Editing an antibody Fv against Rickettsiella PQQ synthesis protein D

The starting design is an antibody Fv, with a heavy chain (HC) and a light chain (LC), set against coenzyme PQQ synthesis protein D from Rickettsiella, or possibly one domain of it. Every structure and binding outcome here is a computer prediction, not a measurement.

Target sequence: MIQENQFNLDAPIGLASGFRLQWEKSQARYVLLYPEGMITLNTTAAEILKLCDGYRSITTIISALHTQYKHGAILHLTEDTHHFLITALQKGWLTVF

Starting design: VH: QVQLVQSGAEVKKPGSSVKVSCKASGGFSRRTVLSWVRQAPGQGLEWMGWIRAGNDNTNYAQKFQGRVIITADESSNTAYMELNSLKSEDTAVYYCAKEEVKKKKDSNDYIPIGLTIWGQGTMVTVSS VL: DIVLTQTPLSLPVSLGDQASISCRSSQSLLDVDGYNNLHWYLQKPGQSPKLLIYKASDRASGVPDRFSGSGSGTDFTLKISRVEAEDLGVYFCSQRLPGQPYTFGAGTKLELK

In silico complex, binder last:
């Protein structure tokens, strides 16, 4: 169980140093590039990471996703997005600003 | 009234390195993002990378990955761009530029406005 | 990287003419907040670039209202209703989508006939 209070969760979040979100034309999907490698992203992870621009808080990212998806189209959107963001922060993919 | 003042022109030989400075007269804030953009003679603008001064978060254009190092020194309010293994095609004017933001009403979020404040440019000439 | 294609590359005008510059993006620049992340810059001879229009249509501080930006998604236009001598120079479009490197169009040189 990972503790949320390691981070200022009210602060905007964005990609950590050296991480880059890139469209891979050959795979028709986004990847997360970093100095030692690449992480292939599913559609949901890519959409979340596109919103992590260093100017949006977790609350705003979740709200933007609710606006983007029709009511009821994604079950547990809030919980799953929150979990993804906390996990990515703990893995060092994201940082607070 | 932030102004960005860059170091003076440099002449370099192929294979050497250059380090251009950019001093912010109003200082850095934790949200300050500085980009480096270059322009070869008679050519367009080419983004090289940026640094977020609050935590030294950097992002480099793929073309320059491995050759460019962007740093910031908050104590002197100065950012640096170092370009290694210089070639003649690196001859260009190098700009630093600051991204401005507006705070969204009733939130902790910000809206980026673009590169509003530019340094005067630093001519780097690479010749043998 | 997102490619921005500007047309024309050179735009000869007479003072007082209307001018129109196009920028087309290889990907949509519209974000979930409804902003188009397309900006316009002017570089006058011997000067640093200056921001004219941000988020496709909003004028930067001090920019005269003869400059207007429009468009959405992939197709954007900058218009100058009556060209003045101080408007001469090179116009660049630029994009800044989250998680993407900045990119610039190749530029459009606005010059006297």
């Amino acid at each position: 169980m990972i503790q949320e209070n390691q981070f200022n969760l009210d602060a905007p979040i964005g990609l950590a140093s050296g991480f880059r979100l890139q469209w891979e034309k050959s795979q028709a999907r986004y990847v997360l590039l970093y100095p030692e490698g690449m992480i292939t992203l599913n559609t949901t992870a890519a959409e979340i990471l596109k919103l992590c621009d260093g100017y949006r808080s977790i609350t705003t990212i979740i709200s933007a996703l609710h606006t983007q998806y029709k009511h009821g189209a994604i079950l547990h959107l809030t919980e799953d997005t929150h979990h993804f963001l906390i996990t990515a922060l703990q893995k060092g993919w994201l940082t607070v600003f | 009234q932030v102004q960005l003042v860059q170091s003076g022109a440099e002449v370099k030989k192929p294979g050497s390195s250059v380090k251009v400075s950019c001093k912010a007269s109003g200082g850095f804030s934790r949200r300050t993002v500085l980009s480096w953009v270059r322009q070869a003679p008679g050519q367009g603008l080419e983004w090289m990378g940026w640094i977020r001064a609050g935590n030294d978060n950097t992002n480099y254009a793929q073309k320059f990955q491995g050759r460019v190092i962007i740093t910031a020194d908050e104590s002197s309010n100065t950012a640096y761009m170092e370009l290694n293994s210089l070639k003649s095609e690196d001859t260009a004017v190098y700009y630093c530029a600051k991204e401005e933001v507006k705070k969204k009403k009733d939130s902790n979020d910000y809206i980026p406005i673009g590169l509003t404040i530019w340094g005067q440019g630093t001519m780097v000439t690479v010749s043998s | 990287d997102i490619v921005l294609t500007q047309t024309p590359l050179s735009l000869p005008v007479s003072l007082g003419d209307q001018a129109s510059i196009s920028c087309r993006s290889s990907q949509s620049l519209l974000d979930v907040d409804g902003y188009n992340n397309l900006h316009w810059y002017l570089q006058k001879p011997g000067q640093s670039p200056k921001l004219l229009i941000y988020k496709a249509s909003d004028r930067a501080s001090g920019v005269p209202d003869r400059f207007s930006g429009s468009g959405s998604g992939t197709d954007f236009t900058l218009k100058i209703s009556r060209v003045e001598a101080e408007d001469l120079g090179v116009y660049f479009c630029s994009q800044r989508l989250p998680g993407q490197p900045y990119t610039f169009g190749a530029g459009t040189k606005l010059e006297l006939k």

Numbering is sequential along each chain; residues marked HC or LC are the binder's, and unmarked ones are the target's. At the outset, CDR-H3 lies over the target loop carrying Tyr55, while CDR-H2 meets Leu15, Ser17, Gly18 and the terminal Phe97. CDR-L1 reaches Arg56 and the helical residues Leu51, Ala64 and Gln68, and CDR-L3 touches Asp53 and Leu21.

1. What happens on changing HC Asn108 to Ile, where the asparagine hydrogen-bonds to the backbone of Asp10? Prediction: a large loss. The variant cannot be placed on the target with confidence. Isoleucine's side chain cannot hydrogen-bond, and its branching may also strain CDR-H3.

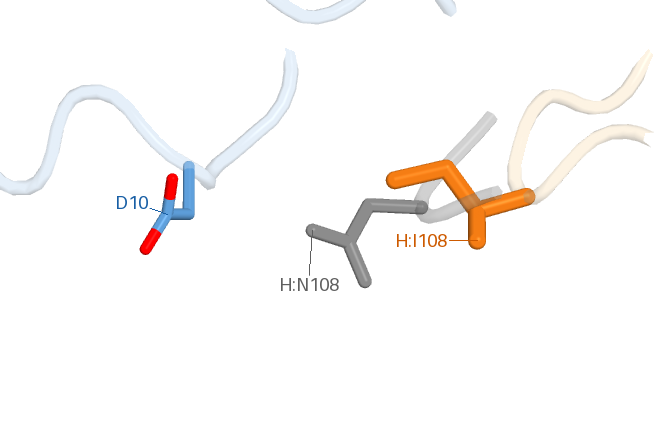
HC Asn108 to Ile beside Asp10, with the old side chain gray, the new one orange and target residues blue, as in all close-ups. Dashes in these pictures mark polar contacts in a single prediction; the description keeps to bonds found in a majority of the models.

2. HC Tyr110 rests against Tyr55, and their backbones share a hydrogen bond. What does HC Tyr110 to Pro do? Prediction: the loss is large, and no reliable pose emerges. Proline removes the aromatic ring, lacks a backbone NH and restricts the chain, any of which could disturb this pairing.

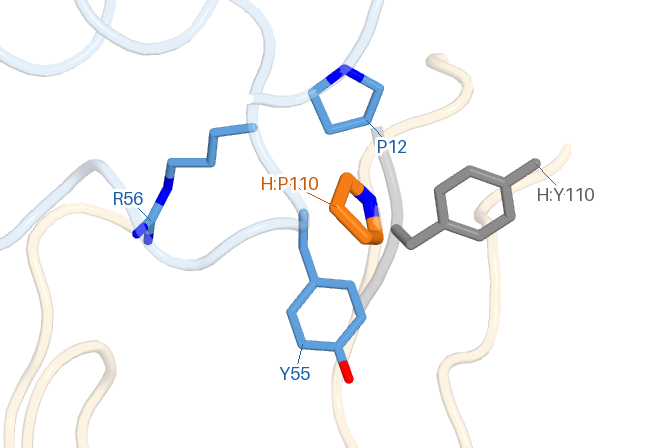
HC Tyr110 to Pro, with Pro12, Tyr55 and Arg56.

3. LC Leu97 has no lasting target contact, while LC Pro98 packs against Asp53. How do LC Leu97 to Tyr and LC Pro98 to Thr fare together? Prediction: essentially no change. The tyrosine stays off the target; the threonine touches Lys50 and Asp53 and hydrogen-bonds to the Lys50 backbone. That bond may merely offset the rigidity proline supplied. The starting design is kept.

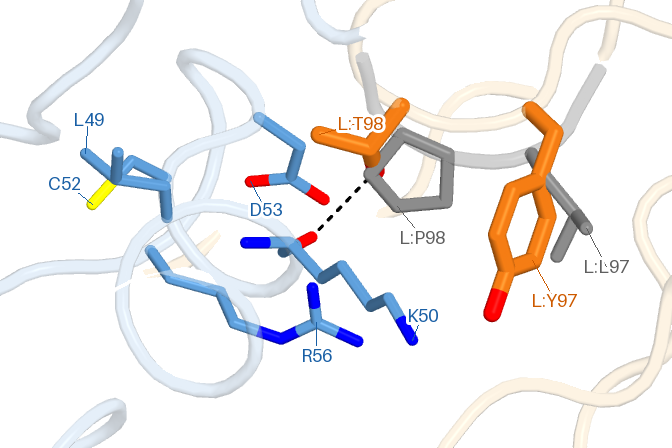
LC Leu97 to Tyr and LC Pro98 to Thr, with Leu49, Lys50, Cys52, Asp53 and Arg56.

4. HC Glu99 hydrogen-bonds to Tyr55. What comes of reversing its charge, HC Glu99 to Lys? Prediction: a loss, with the binder's position left uncertain. A carboxylate readily accepts a hydrogen bond from a tyrosine hydroxyl, and a positively charged amine probably cannot take over that role.

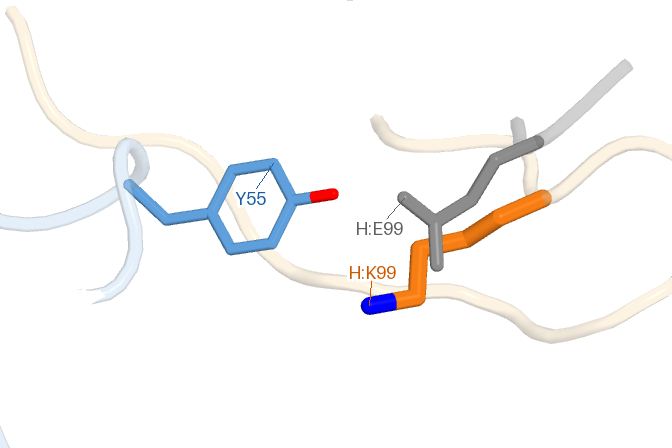
HC Glu99 to Lys, with Tyr55.

5. HC Lys104 grazes Thr60; HC Asp109 packs on Thr60 and hydrogen-bonds to it and to Ser57. What follows from HC Lys104 to Arg with HC Asp109 to Lys? Prediction: the pair brings a large loss and no dependable pose. The charge reversal is the likelier cause, since it removes a hydrogen-bond acceptor and puts positive charge near Arg56, but the edits are not tested separately.

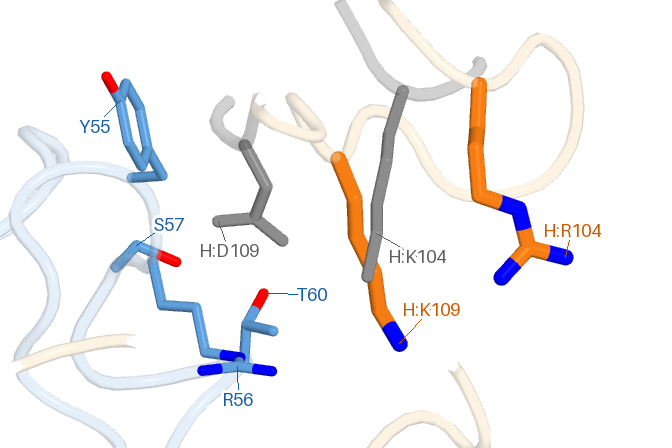
HC Lys104 to Arg and HC Asp109 to Lys, with Tyr55, Arg56, Ser57 and Thr60.

6. LC Asp33 forms a salt bridge with Arg56. How does the design respond to LC Asp33 to Leu? Prediction: a gain, and this becomes the best design so far. The leucine gives up the bridge and packs against Ala64. Covering a nonpolar helix surface is apparently worth more here than an ion pair that must compete with water.

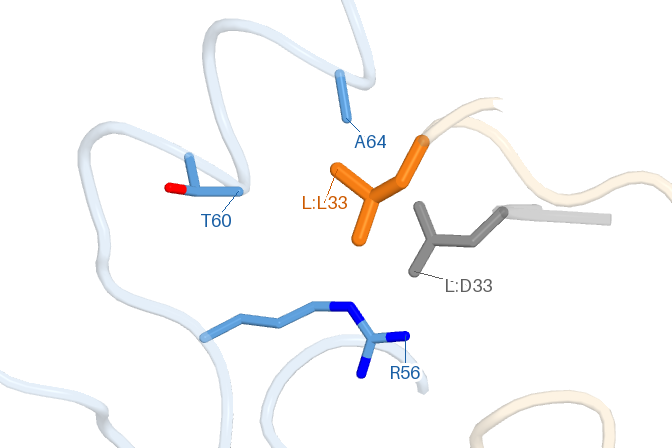
LC Asp33 to Leu, with Arg56, Thr60 and Ala64.

7. HC Val33 only brushes Tyr55, and HC Asn57 now packs on Leu15 and hydrogen-bonds to the backbones of Ala16 and Phe19. What about HC Val33 to Leu with HC Asn57 to Phe? Prediction: together they give a loss. The leucine packs on Tyr55, and the phenylalanine lies against Ala16, Ser17, Thr95 and Phe97. The added packing may not repay the lost backbone bonds, though either edit could be responsible.

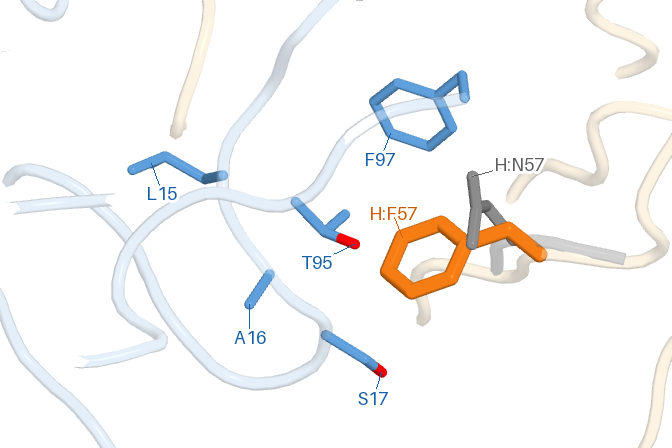
HC Asn57 to Phe, with Leu15, Ala16, Ser17, Thr95 and Phe97.

8. LC Val32 sits against Leu51, and LC Asp58 makes no regular target contact. Where do LC Val32 to Ile and LC Asp58 to Asn lead? Prediction: to a gain, so both edits join LC Leu33 in the best design so far. The isoleucine packs on Glu47, Leu51 and Leu65, and its backbone hydrogen-bonds to Tyr69; LC Asn58 remains off the target. Elsewhere, HC Asp109 meets Ala64 and LC Gln100 bonds to the Leu21 backbone. Fuller coverage of the helices is a plausible reason, but neither edit is isolated.

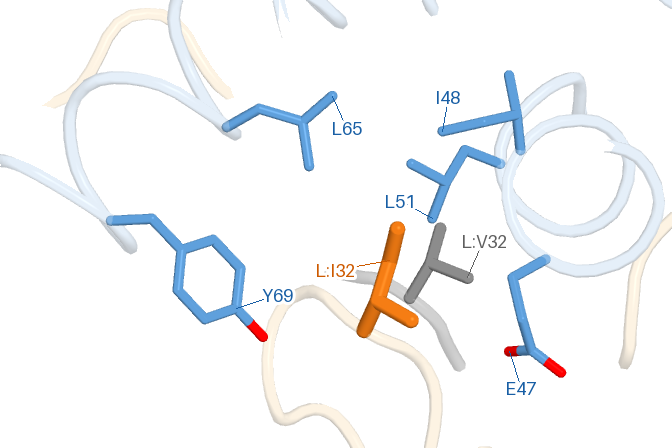
LC Val32 to Ile, with Glu47, Ile48, Leu51, Leu65 and Tyr69.

9. In this pose HC Tyr110 just skims Asp53, Arg56 and Thr60, while LC Pro98 packs on Lys50, Cys52 and Asp53. What is the effect of HC Tyr110 to Leu with LC Pro98 to Ile? Prediction: a large loss results. The leucine packs on Tyr55 and makes backbone hydrogen bonds with Tyr55 and Arg56; the isoleucine touches Leu51, Asp53 and Arg56. The binder also shifts, parting HC Arg31 from Pro12, HC Arg52 from Gly54 and HC Asn57 from Phe97. One or both edits may reshape the loops at a cost the new contacts cannot cover.

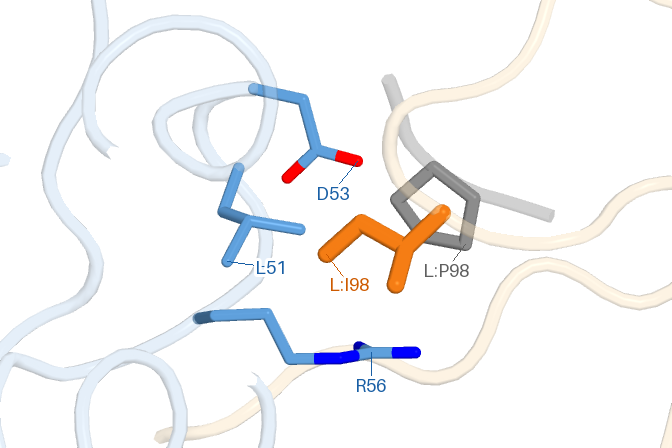
LC Pro98 to Ile, with Leu51, Asp53 and Arg56.

10. LC Arg96 makes glancing contact with Asp53 and Tyr55. What does LC Arg96 to Phe bring? Prediction: a large loss. The ring finds no stable target contact, and the binder moves, giving up the same heavy-chain contacts as in trial 9. So light a touch hardly explains the result; arginine may offer favorable charge near Asp53 or support the binder's own loops.

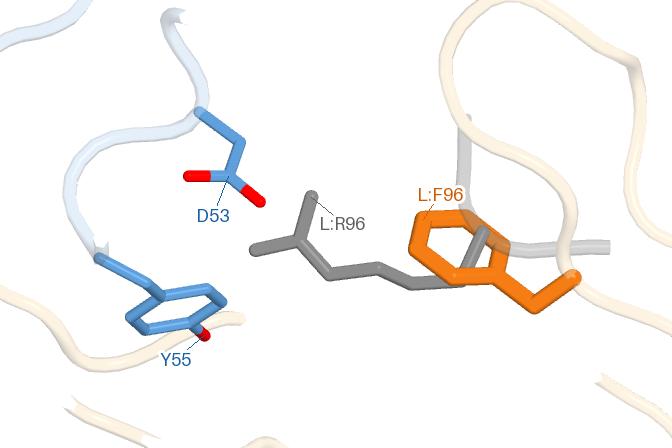
LC Arg96 to Phe, with Asp53 and Tyr55.

11. HC Arg31 packs against Pro12, and LC Gly99 shares a backbone hydrogen bond with Leu21. How does HC Arg31 to Asn fare alongside LC Gly99 to Leu? Prediction: the variant suffers a large loss and has no trustworthy pose. Asparagine may be too short to reach Pro12, and leucine may crowd the approach to Leu21; their shares cannot be separated.

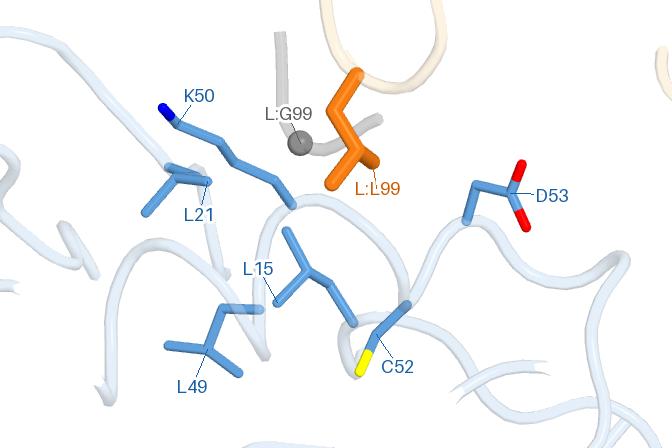
LC Gly99 to Leu, with Leu15, Leu21, Leu49, Lys50, Cys52 and Asp53.

12. HC Glu99 now packs on Tyr55 as well as hydrogen-bonding to it. What happens with HC Glu99 to Trp? Prediction: the loss is a large one. Tryptophan still packs on Tyr55, but the hydrogen bond disappears and the pose changes. Together with the lysine in trial 4, this suggests the position needs an acceptor of glutamate's size.

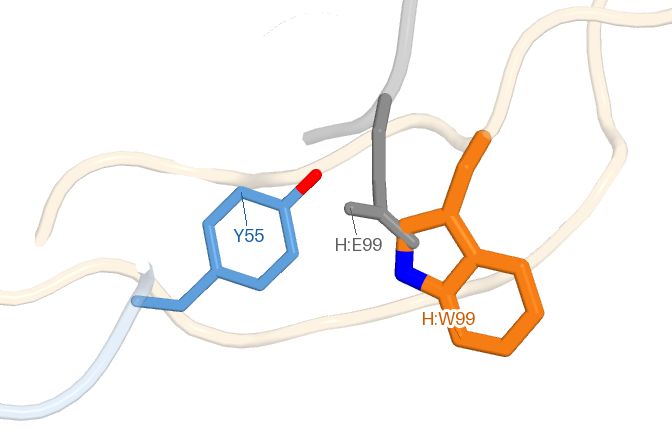
HC Glu99 to Trp, with Tyr55.

13. HC Asp109 now forms a salt bridge with Arg56 and packs on Ala64. What does HC Asp109 to Asn do? Prediction: no appreciable change, so aspartate stays. The asparagine rests on Thr60, and HC Arg52 picks up a bond to the Asp53 backbone. The negative charge seems dispensable when a small polar side chain replaces it, which says little for the long, positive lysine of trial 5.

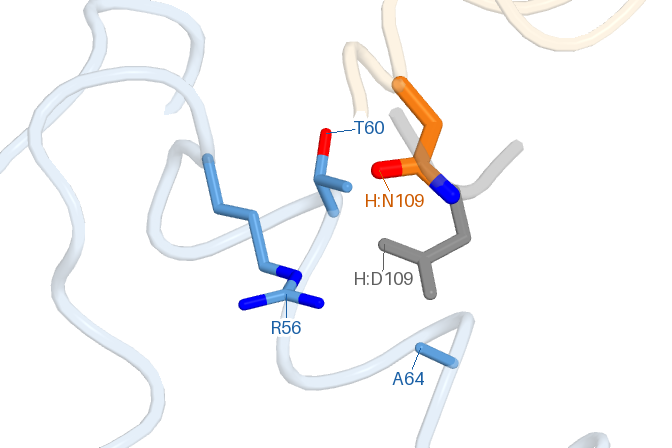
HC Asp109 to Asn, with Arg56, Thr60 and Ala64.

14. HC Trp50, in CDR-H2, has no persistent target contact. What comes of HC Trp50 to Asn? Prediction: a loss. Asparagine also stays off the target, yet the binder shifts and HC Asn57 leaves Phe97. Direct contacts offer no explanation; the large ring may brace neighboring loops from within the antibody.

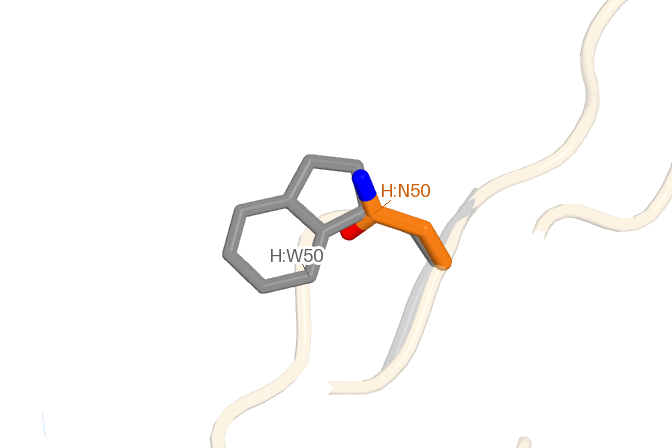
HC Trp50 to Asn, with no target residue near enough to draw.

15. Back at the arginine that grazes Asp53 and Tyr55, how does LC Arg96 to His perform? Prediction: it yields a loss, milder than phenylalanine's. Histidine holds no target contact, and the binder moves much as in trial 10. Being polar, it may be the closer substitute, but neither ring has arginine's reach or dependable positive charge.

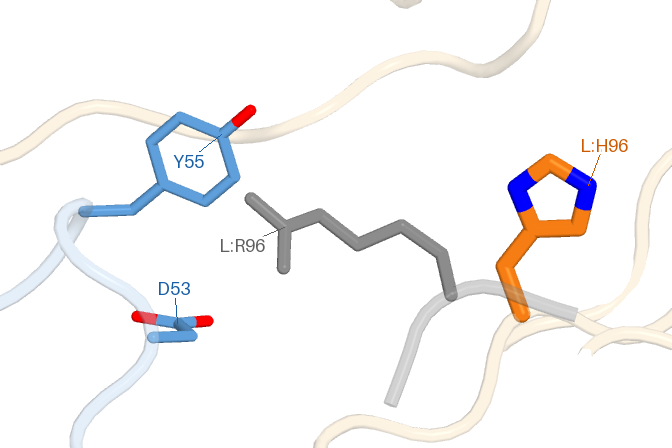
LC Arg96 to His, with Asp53 and Tyr55.

16. LC Leu33 now lies against Leu51, Ala64 and Leu65. With LC Ile32 beside it, what follows from LC Leu33 to Asp? Prediction: a large loss. The aspartate regains its salt bridge with Arg56, but the helix packing goes, the pose shifts and HC Asp109 loses its own bridge to Arg56. As in trial 6, nonpolar contact appears to be what this position rewards.

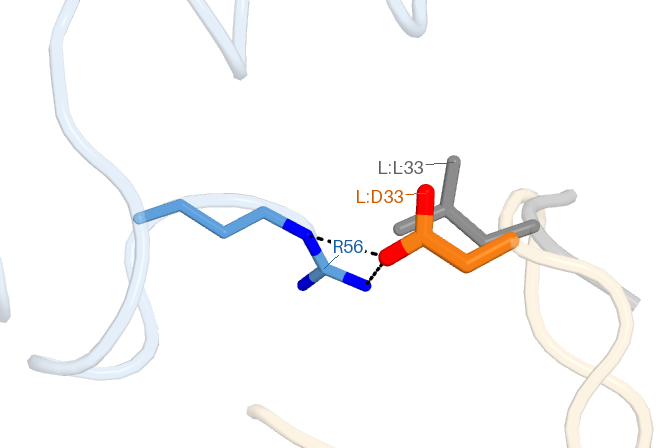
LC Leu33 to Asp, with Arg56.

17. LC Gly99 still pairs its backbone with that of Leu21. What does LC Gly99 to Ile do on its own? Prediction: the outcome is a loss. Isoleucine packs on Leu21, Lys50 and Asp53, but the backbone bond is gone and the binder is displaced. Glycine probably permits a close approach that bulky side chains block, which also fits trial 11.

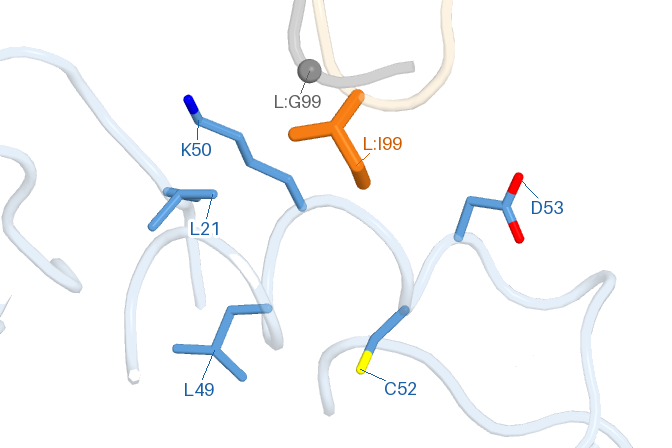
LC Gly99 to Ile, with Leu21, Leu49, Lys50, Cys52 and Asp53.

18. HC Pro112 packs against Asp53 and Tyr55. What results from HC Pro112 to Leu? Prediction: a gain, and the edit is kept. Leucine packs on Tyr55 without Asp53, and HC Asp109 adds packing against Arg56. The contacts change too little to explain this fully; leucine may fit the aromatic ring better or let CDR-H3 relax.

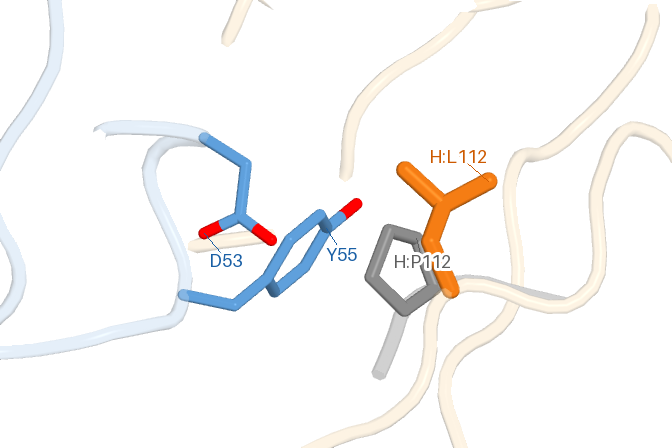
HC Pro112 to Leu, with Asp53 and Tyr55.

The design from trial 18 is the best overall, with a confidently modelled interface and a large predicted gain over the start. It carries LC Val32 to Ile, LC Asp33 to Leu, LC Asp58 to Asn and HC Pro112 to Leu.

Final design: VH: QVQLVQSGAEVKKPGSSVKVSCKASGGFSRRTVLSWVRQAPGQGLEWMGWIRAGNDNTNYAQKFQGRVIITADESSNTAYMELNSLKSEDTAVYYCAKEEVKKKKDSNDYILIGLTIWGQGTMVTVSS VL: DIVLTQTPLSLPVSLGDQASISCRSSQSLLDILGYNNLHWYLQKPGQSPKLLIYKASNRASGVPDRFSGSGSGTDFTLKISRVEAEDLGVYFCSQRLPGQPYTFGAGTKLELK

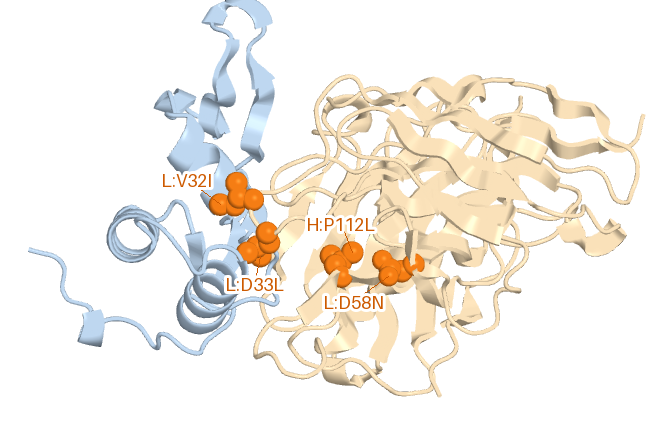
The whole final complex, target pale blue and binder pale orange, with side chains that differ from the start as orange spheres.

What does this target want from a binder? The predictions favor aliphatic side chains over the helical patch of Leu51, Ala64 and Leu65: leucine at LC 33 and, less certainly, isoleucine at LC 32. Around Tyr55 they favor a hydrogen-bond acceptor, HC Glu99, with nonpolar packing from HC Val101 and HC Leu112. They favor glycine at LC 99 for the backbone bond to Leu21, and a small polar residue, aspartate or asparagine, at HC 109. HC Arg31, HC Arg52, HC Asn55 and HC Asn57 gather around Phe97, with HC Asn57 also bonding to Ser17, so polar side chains look the safer choice there.

The predictions weigh against giving up helix packing for a salt bridge to Arg56, replacing hydrogen-bonding residues such as HC Asn108 and HC Glu99 with hydrophobic bulk, and putting proline at HC 110. They also favor keeping LC Arg96 and HC Trp50, which appear to hold the pose despite touching the target little or not at all.